Minibinder variants against galactose oxidase

The target was galactose oxidase from Rotaria, possibly a single domain of it.

Target sequence: MTRTRAAHTAILLSSGKVLVTGGETYPNVWASCEIYDPSTGKWNNVTSMTEERSSHTTTLLKSGKVLATGGYGNTRSWDSSEIYDPSTGKWNPSARLSKARVYHTATLLNSGKVLVIGGE

Starting binder sequence: QSWEDLSPDQQKVARALKVELDKAPSLSRREMRRVMRNAAQRLLGEDLKPGEFTLNVEFRHGGRLRVRTFNVRIIDQ

Predicted structure:
């Protein structure tokens, strides 16, 4: 990683690259993302999330897109979700939770739905 | 909230959570995340309806009956 992060997510994409999202370096919470390419051994910055997020979840969907859910930012916790599309390199808004959540779990079911349990 | 008040999907999630809560060595944040992940693994094959609900799950810990509340959301992409 080219940026020190804590409480970020790292997720293996269908391409074999690793997407790292968000996290924090006190006192800042990041929206920025990086991709590690194991074929080159290099990290590159990519498009930032729309919200800064720490202690959020990322879930690889059957479509190959990545759902980022909840977490906290610099001033509040999020009920929002956003989806990263590797083919466009962009994040787009997705479903809201009924409550802001941190420390939850998110799991892709065999049906293709995402099960979110818990959180504060 | 009694068992009889839960929908079939809610019962499936509550049962999965209870099984994992009954096994938990502690009620720390780390162990509760492990409970939630393991409960979700039990549910991988279920076709749960999209929606959101709250469960109050009774379980045993340290020889005592306890209740823990979980918010649950099923998102259809």
């Amino acid at each position: 990683m080219t940026r020190t992060r804590a409480a970020h997510t790292a997720i293996l994409l269908s391409s074999g690259k690793v997407l790292v999202t968000g996290g924090e370096t006190y006192p800042n919470v990041w929206a920025s993302c990086e991709i590690y390419d194991p074929s080159t051994g290099k990290w590159n910055n990519v498009t930032s999330m729309t919200e800064e997020r720490s202690s959020h979840t990322t879930t690889l969907l059957k479509s190959g897109k990545v759902l980022a859910t909840g977490g906290y930012g610099n001033t509040r916790s999020w009920d929002s979700s956003e989806i990263y599309d590797p083919s466009t390199g962009k994040w787009n808004p997705s479903a809201r939770l009924s409550k802001a959540r941190v420390y939850h779990t998110a799991t892709l079911l065999n049906s293709g739905k995402v099960l979110v349990i818990g959180g504060e | 909230q009694s068992w009889e008040d839960l929908s079939p999907d809610q019962q499936k999630v509550a049962r999965a959570l209870k099984v994992e809560l009954d096994k938990a060595p502690s009620l720390s944040r780390r162990e509760m995340r492990r409970v939630m992940r393991n409960a979700a693994q039990r549910l991988l094959g279920e076709d749960l309806k999209p929606g959101e609900f709250t469960l109050n799950v009774e379980f045993r810990h340290g020889g005592r009956l306890r209740v823990r509340t979980f918010n649950v959301r099923i998102i259809d992409q």

All structures and binding outcomes below are computational predictions, and none was measured.

1. L44Y+E46K changed binder Leu44, which lay against target Leu109 and hydrogen-bonded to Asn110 through its backbone, and Glu46, which grazed target Leu109 and Ser111. The variant ranked level with the starting design and was not kept. Tyr44 added side-chain contact with Asn110 to no evident benefit, while Lys46 stayed peripheral.

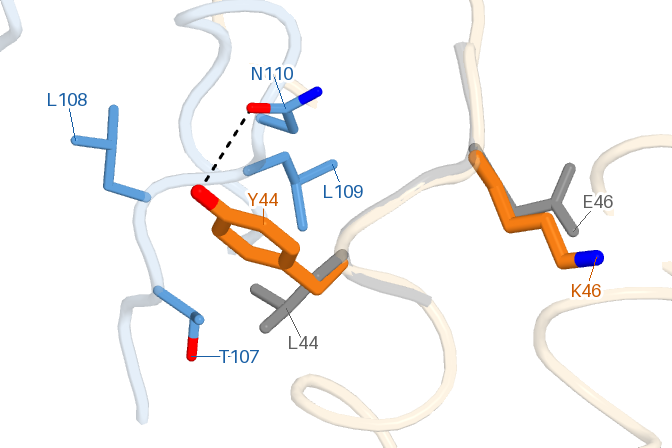
L44Y+E46K near target Leu109 and Asn110, with old side chains gray, new ones orange and target residues blue. Only one of the repeated predictions is pictured each time, with dashes for its possible hydrogen bonds; the discussion ignores those that don't recur across predictions.

2. D76I replaced a loop aspartate resting against target Lys113. The result was a poorer predicted binder. Ile76 hardly reached the lysine, and binder Arg29 lost its salt bridge to target Glu120. Either loss may have contributed.

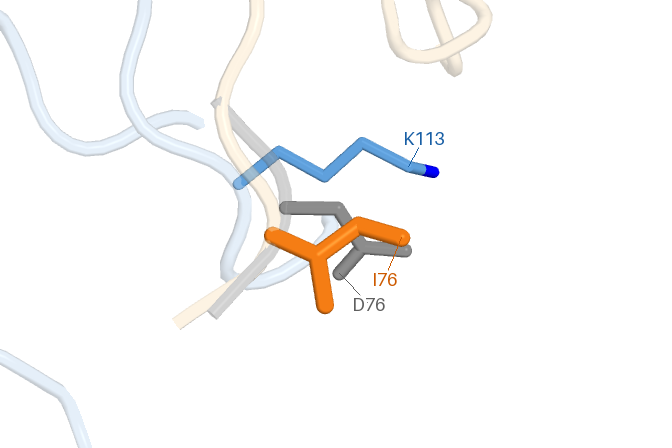
D76I beside target Lys113.

3. I75R altered a strand residue whose backbone paired with target Val114. It ranked lower. Arg75 kept the pairing, touched target Leu67 and hydrogen-bonded to Ser94 and Ala95, but the binder's Arg29 salt bridge disappeared again. A charged group may be poorly suited to this largely nonpolar patch.

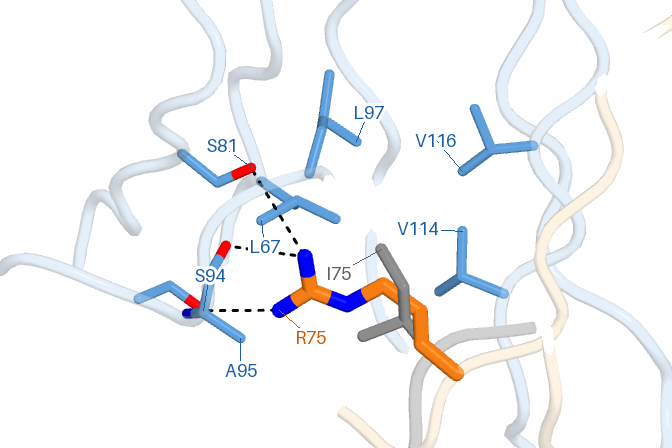
I75R among target Leu67, Ser94, Ala95 and Val114.

4. M36V+N71W changed binder Met36, which covered target Thr105 and Ile117, and Asn71, whose backbone bonded to target Arg101 and Gly118. The ranking was essentially unchanged. Val36 retained both partners, and Trp71 spread across target Leu97, Arg101, Val116 and Glu120. The binder's helix lost contact with target Tyr103, possibly offsetting that gain.

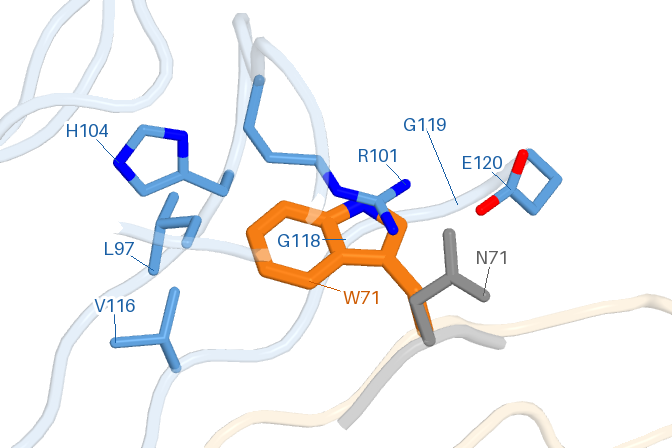
N71W with target Leu97, Arg101, Val116 and Glu120.

5. L44K+Q77V replaced binder Leu44, at target Leu109 and Asn110, and the terminal Gln77, at target Leu61. The variant was expected to be a stronger binder and became the running best. Lys44 kept the backbone bonds to Asn110 and leaned toward target Thr107, while Val77 touched both Leu61 and Ile83. A nonpolar terminus plausibly suited those aliphatic neighbors, although neither edit was tested alone.

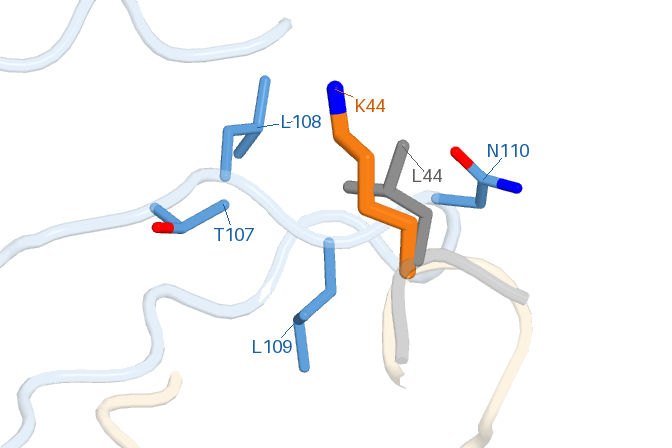
L44K near target Thr107, Leu109 and Asn110.

6. N71Y replaced the asparagine hydrogen-bonded to target Arg101 and Gly118. This single edit gave a better predicted binder and was carried forward. Tyr71 preserved the Gly118 backbone bond and lay against Leu97 and Arg101 of the target, while binder Thr69 gained a backbone bond to target Glu120. An aromatic face over the leucine and arginine, with longer strand pairing, apparently outweighed the lost salt bridge between binder Glu52 and Arg101.

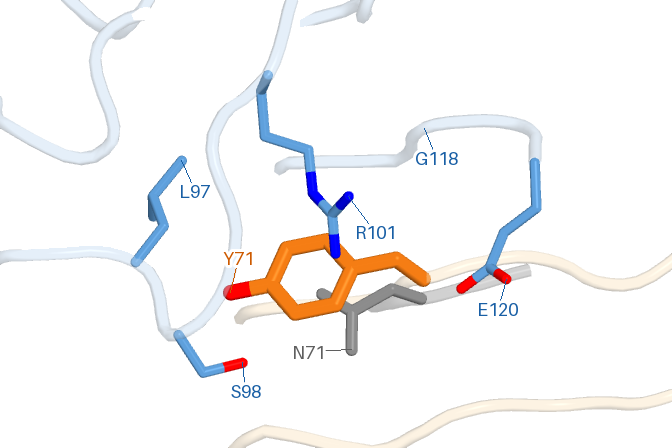
N71Y against target Leu97 and Arg101.

7. I75V+V77T changed binder Ile75, now touching target Ala95, and Val77, on target Leu61. The variant ranked far lower than the running best. Val75 retained only its backbone pairing, Thr77 added a hydrogen bond to target Gly112, and binder Asp76 left target Lys113. Shortening one side chain and making the other polar probably weakened the hydrophobic contact at this end of the strand.

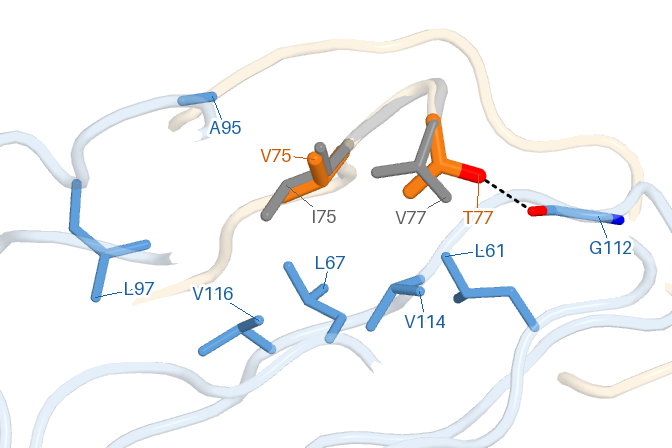
I75V+V77T near target Leu61, Ala95, Gly112 and Val114.

8. A40F+V77F enlarged binder Ala40, facing target Thr107, and Val77, facing target Leu61. A much weaker binder was predicted. Phe40 additionally reached target Leu115 and Phe77 reached Leu67, Ile83 and Val114, while binder Lys44 lost Thr107. The added contacts did not explain the drop, though one or both rings may have been too bulky.

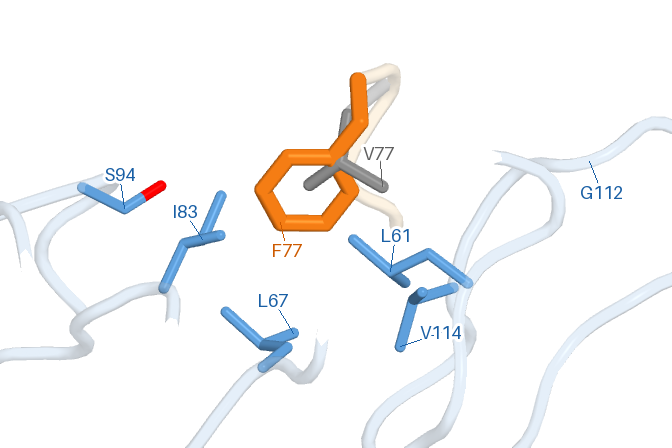
V77F among target Leu61, Leu67, Ile83 and Val114.

9. Y71V removed the binder ring lying on target Leu97 and Arg101. The variant ranked lower. Val71 held Arg101 and Gly118 but could not reach Leu97, and the return of the binder's Glu52 salt bridge did not compensate. This supported a role for a side chain large enough to span both Leu97 and Arg101.

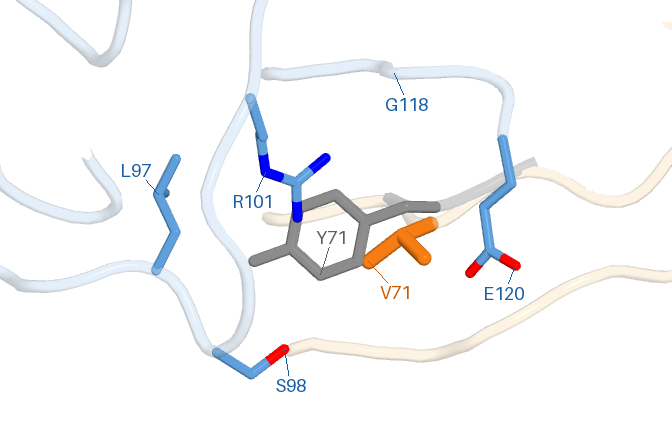
Y71V near target Leu97, Arg101 and Gly118.

10. R33H+L48D changed binder Arg33, which met target Tyr103 and the His104 backbone, and Leu48, next to target Leu109. Predicted binding stayed about the same, and neither edit was kept. His33 preserved the His104 bond and moved to target Thr105, while Asp48 added a hydrogen bond to target Ser111. Both sites seemed to accept alternative contacts.

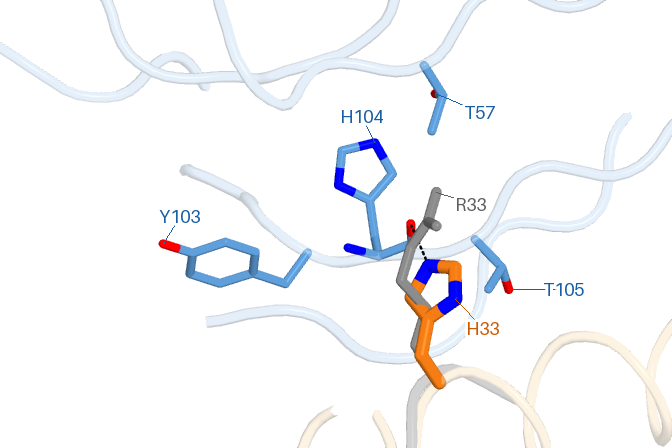
R33H beside target Tyr103, His104 and Thr105.

11. E52P+V77A replaced binder Glu52, hydrogen-bonded to the side chain and backbone of target Ser98, and Val77, on target Leu61. The pair made a poorer predicted binder. Pro52 still touched Ser98 but formed no hydrogen bonds to it, and Ala77 only skimmed Leu61. Either loss could account for the decline.

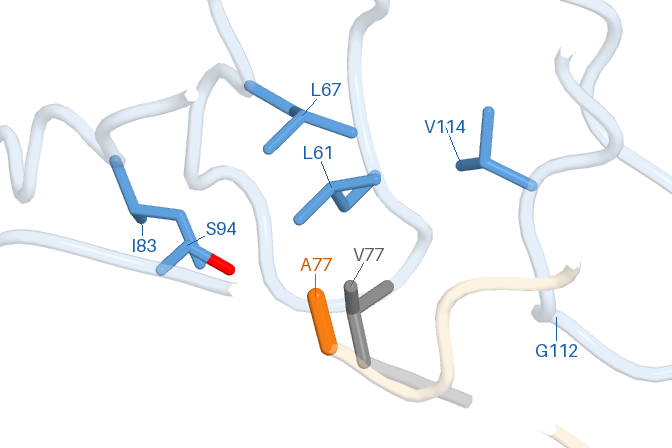
V77A near target Leu61, Ile83 and Ser94.

12. F70I+I75L changed binder Phe70, against target Ile117, and Ile75, against target Ala95. The variant ranked higher and became the running best. Ile70 made only light contact, whereas Leu75 reached target Leu97 and kept the Val114 pairing. Binder Arg29 regained its salt bridge to target Glu120 as Thr69 let go of that residue. Leucine may have fitted the nonpolar patch better, but the two contributions were not separated.

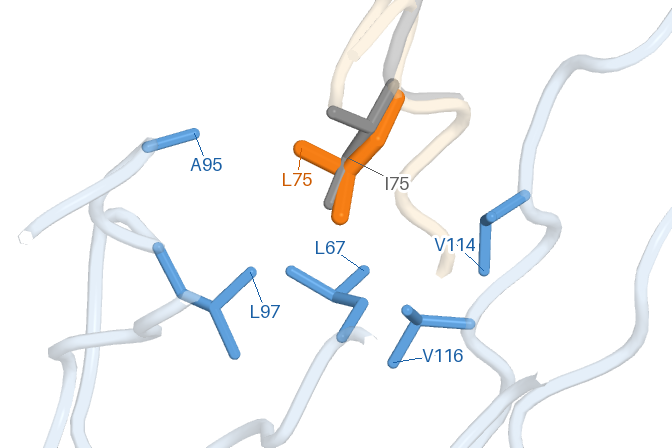
I75L with target Ala95, Leu97 and Val114.

13. R29Q+L75F replaced binder Arg29, which engaged target Tyr103 and Glu120, and Leu75, on target Leu97. The variant was expected to bind more weakly. Gln29 kept Tyr103 without the salt bridge, and Phe75 traded Leu97 for target Leu67, Val114 and Val116. The ring may have fitted less well, although the effect of the lost charge could not be excluded.

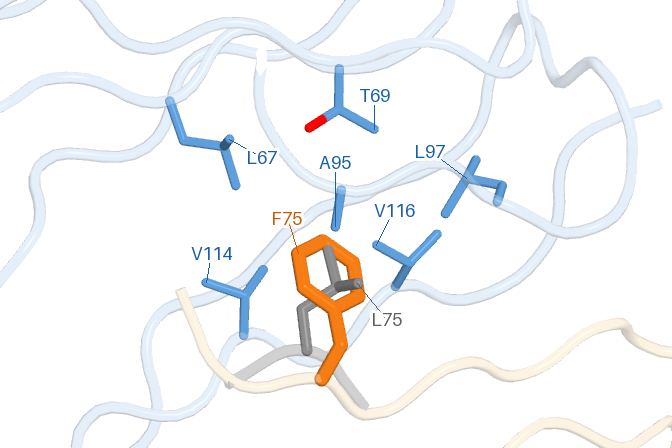
L75F among target Leu67, Leu97, Val114 and Val116.

14. R29P+I70F again removed the binder arginine at target Tyr103 and Glu120, and reverted Ile70, which brushed target Ile117 and Gly118. It ranked lower. Pro29 had no lasting target contact, while Phe70 settled back on Ile117 and binder Thr69 rejoined Glu120. Proline may have disturbed the helix, or the reversion may have undone part of the earlier gain.

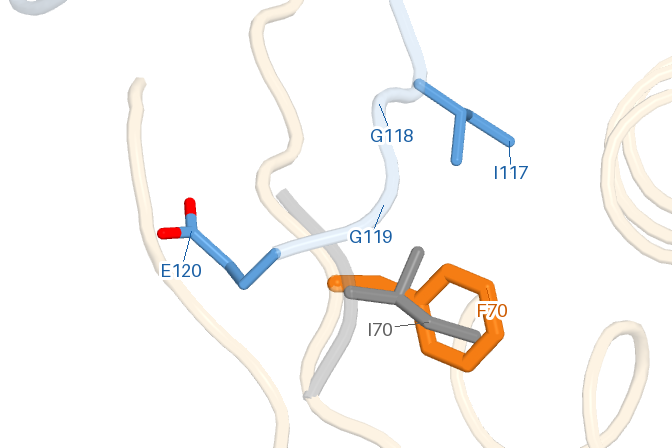
I70F near target Ile117, Gly118 and Glu120.

15. R29S+L48I changed the same arginine together with binder Leu48, which now touched target Leu109 and Leu115. The variant ranked alongside the running best without replacing it. Ser29 made no persistent contact, and Ile48 merely grazed target Lys113. The salt bridge therefore appeared dispensable, and its loss alone was unlikely to explain the two preceding declines.

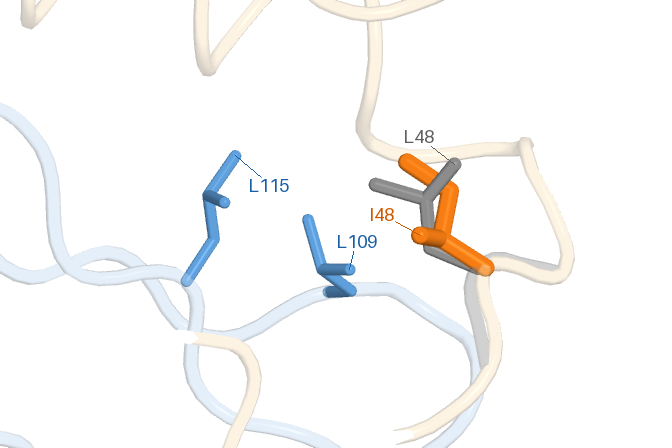
L48I near target Leu109 and Leu115.

16. A40L+L75I altered binder Ala40, on target Thr107, and Leu75, on target Leu97. There was no clear change in rank, and the running best stood. Leu40 covered target Thr105, Ala106, Thr107, Leu115 and Ile117, but Ile75 lost Leu97 and the helix lost target Tyr103. These gains and losses may have cancelled.

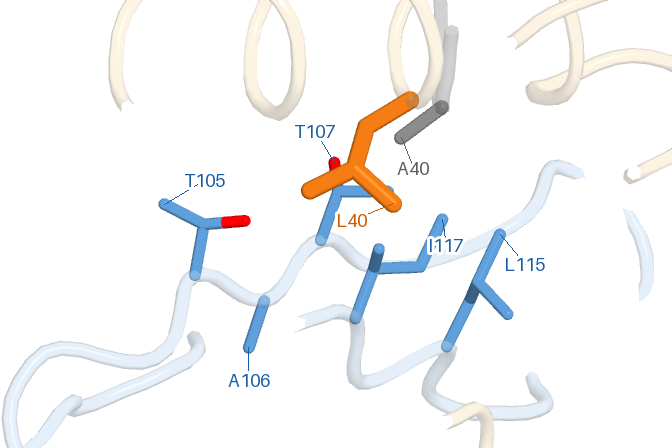
A40L with target Thr105, Ala106, Thr107, Leu115 and Ile117.

17. Q41F replaced a helix glutamine in marginal contact with target Thr107. The result was a poorer predicted binder. Phe41 found no steady partner and the binder shifted, bringing its Asp9 to target Leu109 and Asn110 while losing the helix contacts with target Tyr103 and Glu120. The harm seemed to be indirect, through the altered pose.

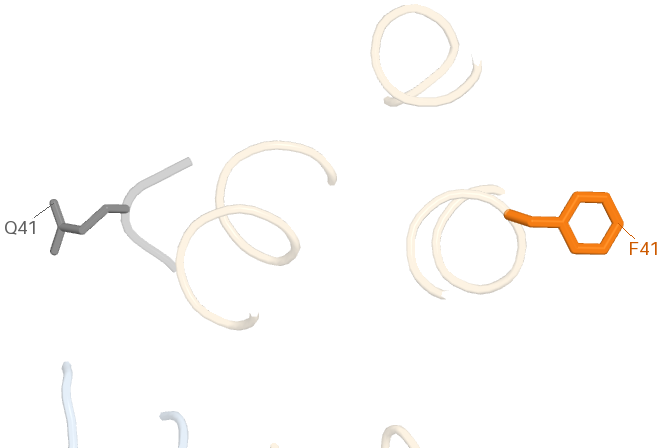
Q41F with the old binder laid onto the new pose and no target residue close enough to be drawn.

18. E46Y+D76V changed binder Glu46, at the fringe of target Leu109, and Asp76, against target Lys113. The variant ranked about equally and was not adopted. Tyr46 remained peripheral, while Val76, unlike the earlier isoleucine, stayed against Lys113. Maintaining that contact may have mattered more than a negative charge.

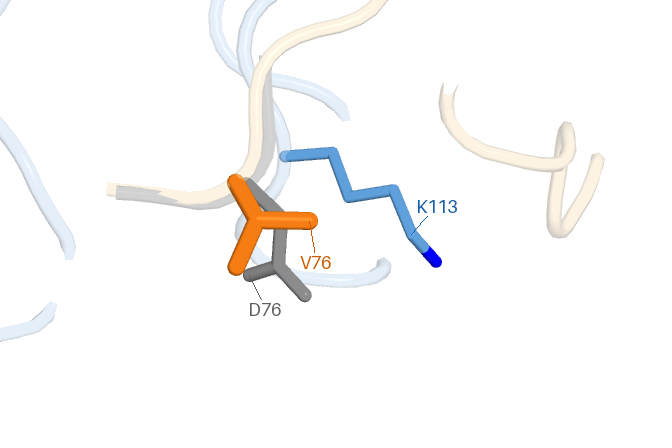
D76V beside target Lys113.

19. R73I+V77Y replaced binder Arg73, which touched target Leu97 and hydrogen-bonded to the Arg96 and Val116 backbones, and Val77, on target Leu61. The variant was expected to be a weaker binder. Ile73 lost the Arg96 bond, and binder Glu52 loosened its hold on target Ser98. Tyr77 reached the same residues as Phe77 had, so the lost polar contacts, excess bulk or both may have been responsible.

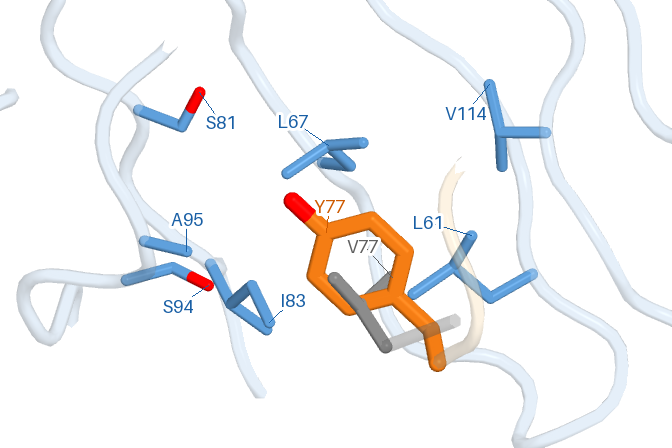
V77Y among target Leu61, Leu67, Ile83 and Val114.

The best design overall was variant 12, carrying L44K+F70I+N71Y+I75L+Q77V. It ranked far higher than the starting design, and its interface was predicted with confidence.

Final binder sequence: QSWEDLSPDQQKVARALKVELDKAPSLSRREMRRVMRNAAQRLKGEDLKPGEFTLNVEFRHGGRLRVRTIYVRILDV

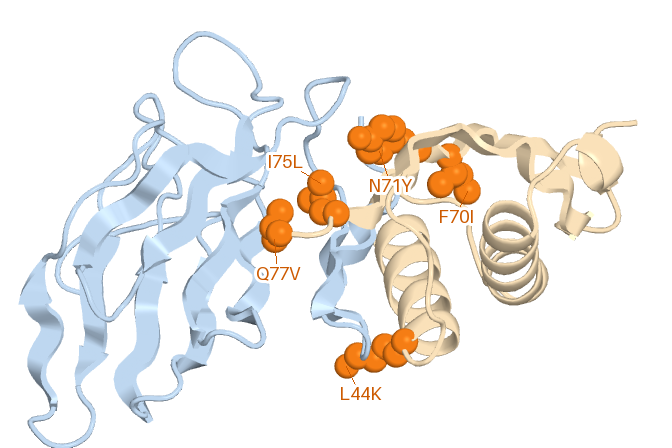
The final complex, with the target pale blue, the binder pale orange and side chains that differ from the start as orange spheres.

The predictions favored a binder strand whose residues 71, 73 and 75 paired through their backbones with target Gly118, Val116 and Val114. Tyrosine at binder position 71, near target Leu97 and Arg101, was the only edit to help on its own. Medium aliphatic side chains were preferred nearby: leucine or isoleucine at 75, valine at 77 against target Leu61, and possibly isoleucine at 70. Binder Glu52 and Arg73 supplied hydrogen bonds to target Ser98 and Arg96 that seemed worth retaining, as did contact between position 76 and target Lys113.

On the helix, binder Met36, Ala40 and Leu43 provided nonpolar cover for target Thr105, Thr107, Leu115 and Ile117, and the Lys44 backbone held target Asn110. Binder positions 29, 33, 46 and 48 tolerated some substitution. The predictions disfavored arginine at 75, valine at 71, isoleucine at 76 and phenylalanine at 41. With less certainty, because the edits came in pairs, they also argued against proline at 29 or 52, aromatic rings at 40, 75 or 77, and smaller or more polar residues at 75 and 77.